# Antibody substitutions against a Rieske protein

The target is a Rieske (2Fe-2S) protein from Cytophagales.

Target sequence: MIKLFSSEEEATQQVPLGKSVLLRAADANGEEEKICLSHTKDGFFAVQNTCTHAGEDLHKGFINEQNEIVCPLHSYCFNLKTGHATRGNATSLKTYRLEWKNDEATNQKALFIDL

Starting antibody Fv, numbered sequentially along each chain: VH: QVQLTESGPGLVAPSQSLSITCTVSGFSLTSYEVHWVRQPPGKGLEWLVVIFIDGSTYYNSALKSRLSISKDNSKSQVFLKMNSLQTDDTAMYYCARLGRDDYWGQGTTLTVSS VL: DIELTQSPATLSVTPGDSVSLSCRASQSISNVLHWYQQKSHESPRLLIKYVSQSVSGIPSRFSGSGSGTDFTLSINSVETEDFGMYFCQQSFIEPLTFGGGTKLEIK

The predicted pose of the binder on its target:
Amino acid sequence: MIKLFSSEEEATQQVPLGKSVLLRAADANGEEEKICLSHTKDGFFAVQNTCTHAGEDLHKGFINEQNEIVCPLHSYCFNLKTGHATRGNATSLKTYRLEWKNDEATNQKALFIDL
Amino acid sequence: QVQLTESGPGLVAPSQSLSITCTVSGFSLTSYEVHWVRQPPGKGLEWLVVIFIDGSTYYNSALKSRLSISKDNSKSQVFLKMNSLQTDDTAMYYCARLGRDDYWGQGTTLTVSS
Amino acid sequence: DIELTQSPATLSVTPGDSVSLSCRASQSISNVLHWYQQKSHESPRLLIKYVSQSVSGIPSRFSGSGSGTDFTLSINSVETEDFGMYFCQQSFIEPLTFGGGTKLEIK
């Protein structure tokens, strides 16, 4: 797993509640992944940043009251936990597992992603 | 083979505008994003802007009010404009395809002087 | 914006020495740190991507390490063609940012 942020404070500063950001990171094969990291009331969720309908940048959309990412151009909705399309006829988004792990050196929980 | 080539005015007076064209070959602007980076003489590299495949953009926040970027996919060209030039905008300007494999243009020098 | 601080600003060495160049980020940038070489009057050249991944055409004497906020470029047995400027660069989060550079010069 790859560390994204060293603390909950750092993660929230970069991704405020209700917001999504684009992150880039390399996977195990050395390939760049573009990740939409979203901060919801239920915590953080990570999905592919490319909308499966027409290739839009999902981080430019918004998070609705059902904790779905809404694509900015065609208003396709996707469940952030499962990646499934909930409005529109689109292939599911790739999801990434996130884990908070205690960092014993700092006594803070760091956010990790499985790419 | 991948190539990027910058073309610009060379010398510009203060308060005027910069317009630089990046012409690319060996790849499509519908498949790769393009970045602009500048380097003042004897100094470090400063990232300016990216234009993504879908035409959306992200600007360096310090320069956002003075920059604009656009592209023409059919002509394989990316256009950078910067307004209200000052002498400290004097730099080498590069366009680049960054990421998995990097390709940089040779750069074009801009001098902002009276 | 994520600030990258490189040290030392200048490193004077004799060919054959092994050296390490430091890059420190103002916040976590995960594994998204790249190293560039720039010689006089040339465009930057990518040496190492994603902390430690090799780049085609780059000599094996260049290697990278680190994670989170602290990163190192190592050059094993410096050769005369290695003198020039070295920059780190992050692309984890926009805006992309570069370090101020380390000049590697002959002693």

All structures and binding effects here are computed estimates, untested by experiment.

## Trial 1: H:Tyr58→Phe / L:Ser30→Ala

Does this pair make binding stronger or weaker?

Prediction: Stronger, and it becomes the running best. H: and L: mark the antibody's heavy and light chains; unprefixed residues are the target's. In CDR-L1, L:Ala30 gives up serine's hydrogen bond to the Lys3 backbone and only grazes Ile2 and Lys3. Neither ring at H:58, in CDR-H2, makes steady target contact. These contacts don't explain the gain, and neither substitution can be credited alone.

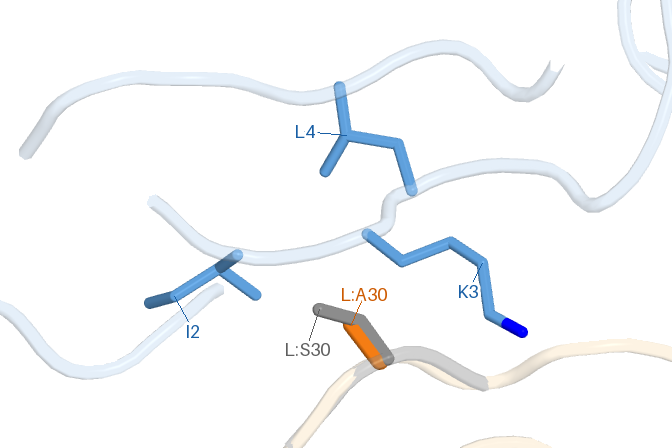
L:Ser30→Ala near Ile2, Lys3 and Leu4, with the old side chain gray, the new one orange and target residues blue. Dashes in these pictures mark polar contacts in a single prediction; some don't hold up in repeat predictions, and the text doesn't count them.

## Trial 2: L:Gln27→Trp / L:Asn31→Leu

Do these substitutions improve binding?

Prediction: No, binding is far worse. In CDR-L1, L:Gln27 lies against Glu10 and hydrogen-bonds to Gln14, while L:Asn31 bonds to the Ala26 backbone. Replacing both amides with hydrophobic groups may forfeit those bonds, but the variant cannot be placed reliably on the target.

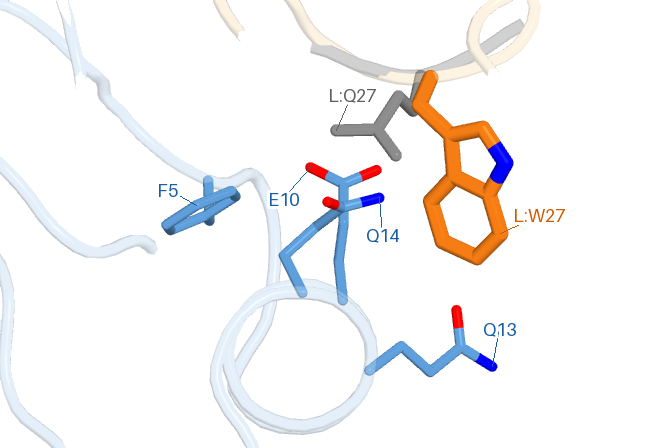
L:Gln27→Trp, overlaid on the earlier pose, near Glu10 and Gln14.

## Trial 3: H:Arg100→Asn / L:Val32→Glu

Should we worry that this pair will harm binding?

Prediction: No, binding holds about level, and the running best stays. In CDR-H3, H:Asn100 reduces arginine's salt bridge with Glu31 to a hydrogen bond. In CDR-L1, L:Glu32 keeps valine's packing on Arg24 and Ala25 and adds bonds to the Ala25 and Ala26 backbone, but approaches the like-charged Glu32. Gains and costs may cancel.

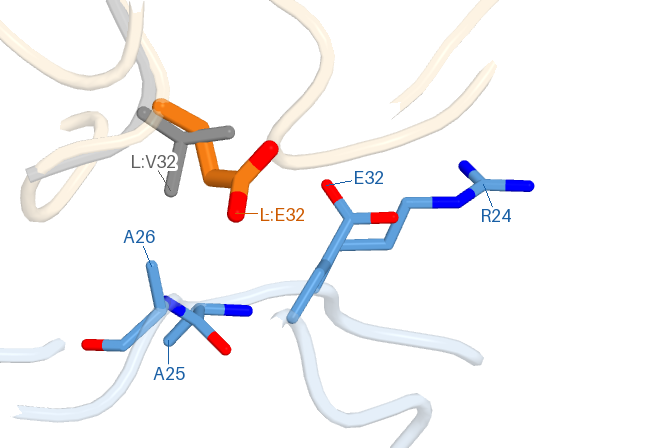
L:Val32→Glu beside Arg24, Ala25, Ala26 and Glu32.

## Trial 4: L:Asn31→Arg

Which word fits this variant's binding, stronger or weaker?

Prediction: Weaker, so it is dropped. Asparagine rests on Ala26 and bonds to its backbone, whereas arginine finds no steady partner. L:Ala30 gains contact with Leu4, but L:Tyr50 loses its hold on Glu32. A short amide seems well matched to this stretch of backbone.

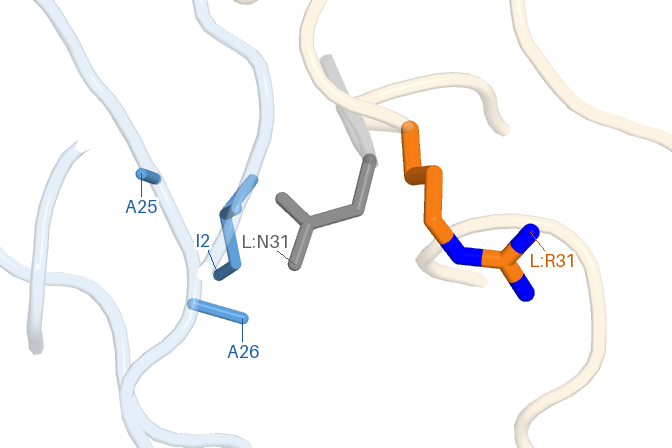
L:Asn31→Arg near Ile2, Ala25 and Ala26.

## Trial 5: L:Leu96→Ile

Does isoleucine make the antibody bind better?

Prediction: No, binding is about the same, and leucine stays. This CDR-L3 leucine only brushes Arg24, and isoleucine makes no lasting contact, so there was probably little to lose.

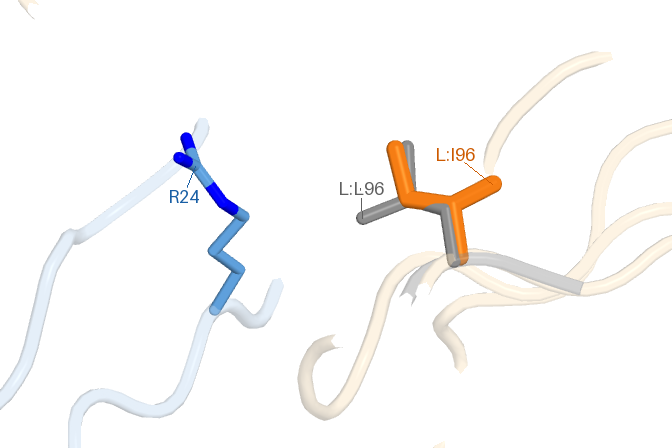
L:Leu96→Ile near Arg24.

## Trial 6: L:Phe92→Val

Is this substitution a threat to binding?

Prediction: Yes, binding worsens sharply. In CDR-L3, L:Phe92 packs against Leu4, Phe5 and Leu23 while its backbone bonds to that of Arg24. Valine is probably too short to cover this hydrophobic patch, though the variant yields no dependable complex to inspect.

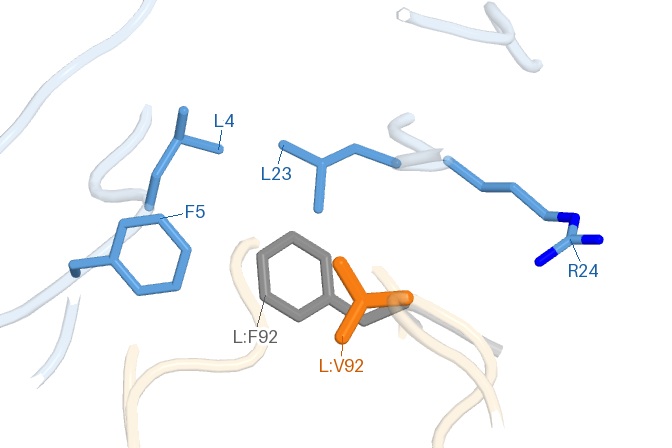
L:Phe92→Val among Leu4, Phe5, Leu23 and Arg24.

## Trial 7: L:Gln53→Phe

Is binding stronger or weaker with phenylalanine?

Prediction: Stronger, giving a new running best. In CDR-L2, glutamine touches only Gly30, while the ring lies against both Asn29 and Gly30. Glycine leaves the backbone exposed, which may suit a broad, flat side chain.

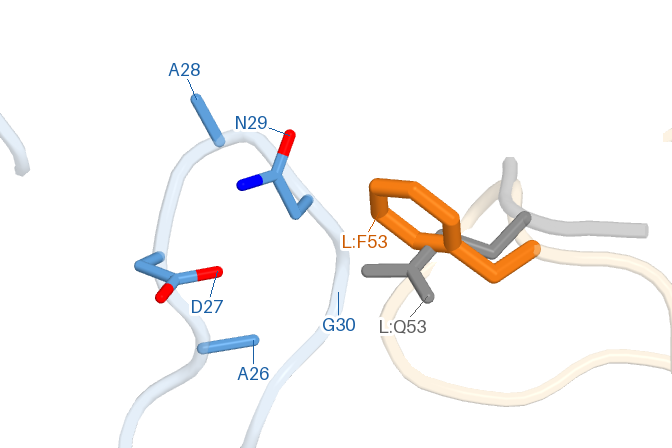
L:Gln53→Phe beside Ala28, Asn29 and Gly30.

## Trial 8: H:Asp54→Ser

Does serine here help binding?

Prediction: Yes, binding improves, and the substitution joins the running best. This CDR-H2 aspartate sits near two other negative charges, Glu56 and Asp57. Neutral serine likely relieves the repulsion, and it hydrogen-bonds to Asp57. H:Phe52 and H:Ser56 also engage Asp57, and H:Thr57 gains a backbone hydrogen bond with Lys60, although L:Ser28 loses its bond to the Leu4 backbone.

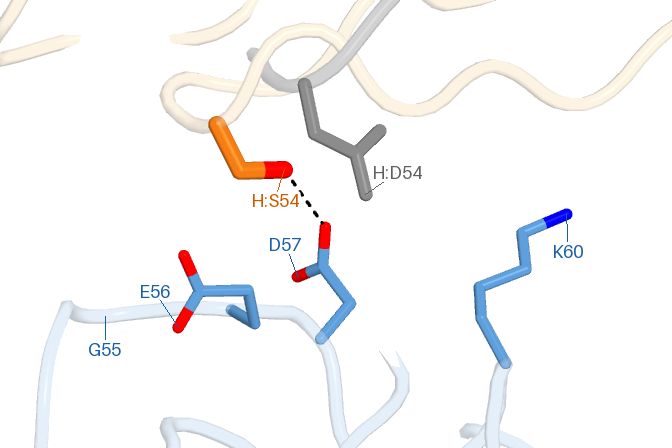
H:Asp54→Ser near Glu56, Asp57 and Lys60.

## Trial 9: H:Glu33→Asp

Could shortening this acid spoil binding?

Prediction: No, it changes little, and glutamate stays. In CDR-H1, glutamate forms salt bridges with Arg24 and Lys34; aspartate keeps only the one with Lys34. H:Arg100 also loses its bridge to Glu31. New packing, including L:Glu94 against Arg24, may compensate.

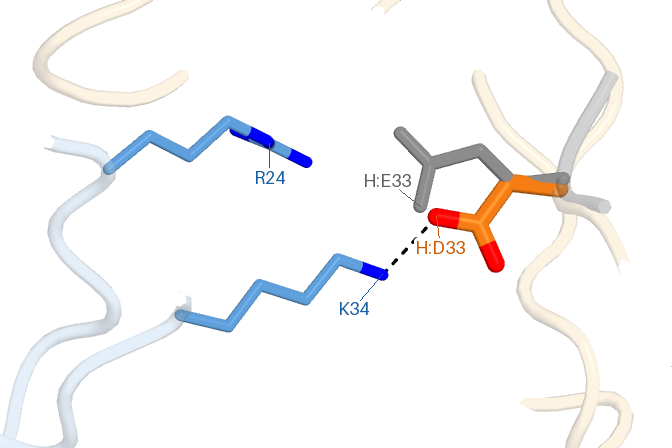
H:Glu33→Asp near Arg24 and Lys34.

## Trial 10: L:Leu96→Phe

Stronger or weaker with a ring at this position?

Prediction: Neither; about equal, so leucine remains. Phenylalanine turns a glancing touch on Arg24 into real packing, while H:Phe52 loses contact with Asp57. With three hydrophobic residues faring alike, L:96 looks peripheral.

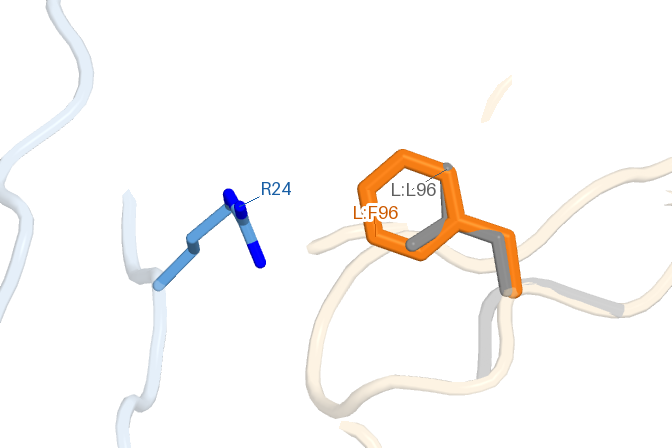
L:Leu96→Phe beside Arg24.

## Trial 11: L:Phe92→Leu / L:Glu94→Asn

Does this CDR-L3 pair bind the target better?

Prediction: No, it binds far worse. L:Leu92 keeps Leu23 and the backbone bond to Arg24 but loses Leu4 and Phe5. L:Asn94 turns glutamate's salt bridge with Arg24 into a hydrogen bond. L:Ser28 and L:Asn31 also lose their bonds to Glu10 and Ala26. Reduced hydrophobic coverage, the missing charge or both could be responsible.

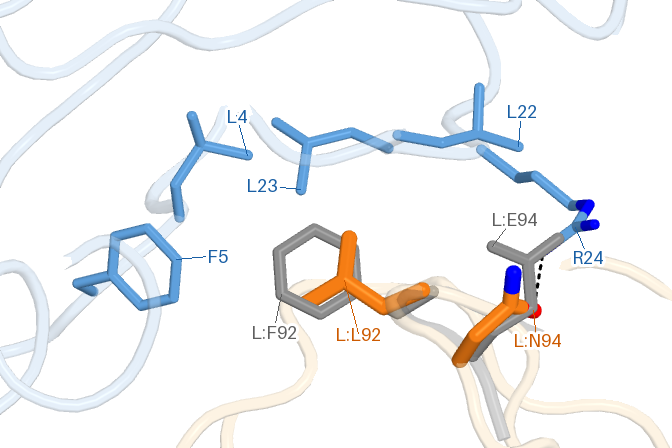
L:Phe92→Leu / L:Glu94→Asn near Leu4, Phe5, Leu23 and Arg24.

## Trial 12: L:Val32→Ala

Is there reason to fear for binding here?

Prediction: No, binding is enhanced, and this becomes the running best. Valine packs against Arg24 and Ala25, whereas alanine hardly reaches Arg24. L:Tyr50 now rests on Ala25, so the smaller residue may let its neighbor settle closer. The gain comes despite losing the salt bridge from H:Arg100 to Glu31.

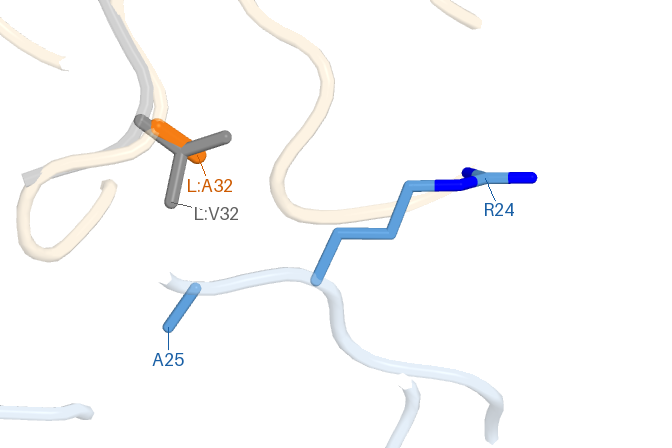
L:Val32→Ala near Arg24 and Ala25.

## Trial 13: H:Phe52→Asn

Does asparagine leave binding stronger or weaker?

Prediction: Neither, and phenylalanine stays. The CDR-H2 ring packs against Leu22, Asp57 and His59; asparagine instead hydrogen-bonds to Asp57. H:Ser54 loses its own bond to Asp57, while H:Ser56 gains bonds to Glu56 and Lys60. The rearranged polar network seems to offset the lost packing.

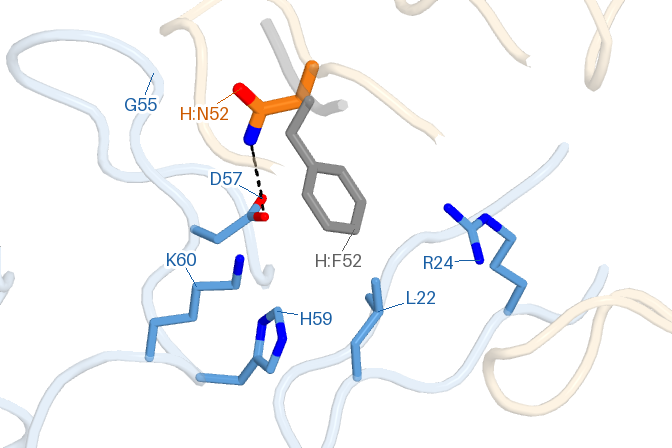
H:Phe52→Asn near Leu22, Asp57 and His59.

## Trial 14: L:Ile93→Leu

Does leucine raise binding?

Prediction: No, it stays about level, and isoleucine is kept. Both CDR-L3 side chains contact Gln14 and Leu23, with leucine exchanging Phe5 for Val21. One hydrophobic contact apparently stands in for another.

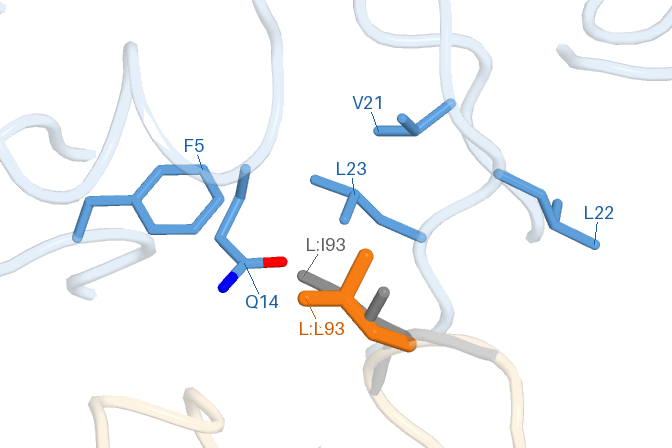
L:Ile93→Leu among Phe5, Gln14, Val21 and Leu23.

## Trial 15: L:Phe92→Trp

Might tryptophan damage binding?

Prediction: Yes, severely, so it is dropped. The larger ring keeps Leu4, Leu23 and the backbone bond and adds packing on Arg24, but loses Phe5. L:Ile93 also loses Phe5, L:Gln27 stops packing on Gln14, and L:Ser28 loses its bond to Glu10. Since smaller replacements also fared badly, this patch appears to need phenylalanine's particular size and shape.

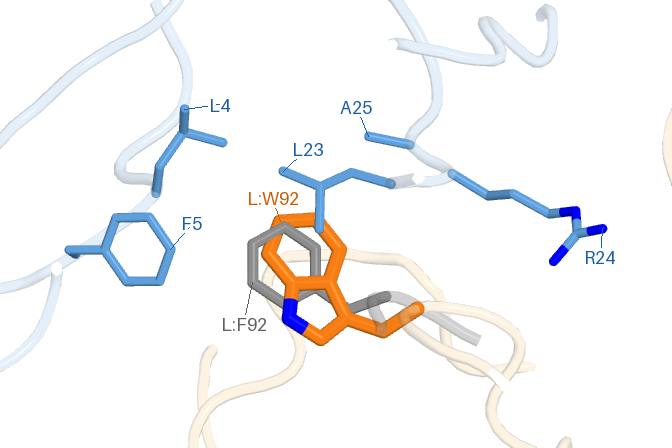
L:Phe92→Trp among Leu4, Phe5, Leu23 and Arg24.

## The resulting design

The overall best comes from trial 12 and carries H:Asp54→Ser / H:Tyr58→Phe / L:Ser30→Ala / L:Val32→Ala / L:Gln53→Phe. It is predicted to bind far better than the starting antibody, with a confidently modeled interface.

Final sequence: VH: QVQLTESGPGLVAPSQSLSITCTVSGFSLTSYEVHWVRQPPGKGLEWLVVIFISGSTFYNSALKSRLSISKDNSKSQVFLKMNSLQTDDTAMYYCARLGRDDYWGQGTTLTVSS VL: DIELTQSPATLSVTPGDSVSLSCRASQSIANALHWYQQKSHESPRLLIKYVSFSVSGIPSRFSGSGSGTDFTLSINSVETEDFGMYFCQQSFIEPLTFGGGTKLEIK

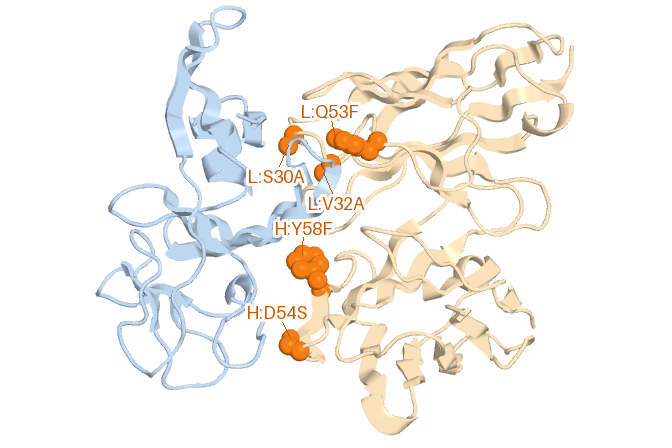
The whole final complex, with the target pale blue, the antibody pale orange and side chains that differ from the start as orange spheres.

## What this target wants from a binder

The predictions favor phenylalanine at L:92, covering Leu4, Phe5 and Leu23, with isoleucine or leucine beside it at L:93. They favor a short amide at L:31 for the Ala26 backbone, a small residue at L:32 next to L:Tyr50, and an aromatic ring at L:53 against Ala28 through Gly30. Near acidic Glu56 and Asp57, neutral serine is preferred at H:54.

The modeled interface also uses the acids H:Glu33 and L:Glu94 against the basic patch of Arg24 and Lys34, and the polar L:Gln27 and L:Ser28 against Gln14 and Glu10, though their individual importance is less certain. H:33, H:52 and L:96 tolerate the alternatives tried.

The predictions argue against resizing L:Phe92, putting arginine at L:31, replacing both CDR-L1 amides with hydrophobic groups, or placing a negative charge at H:54.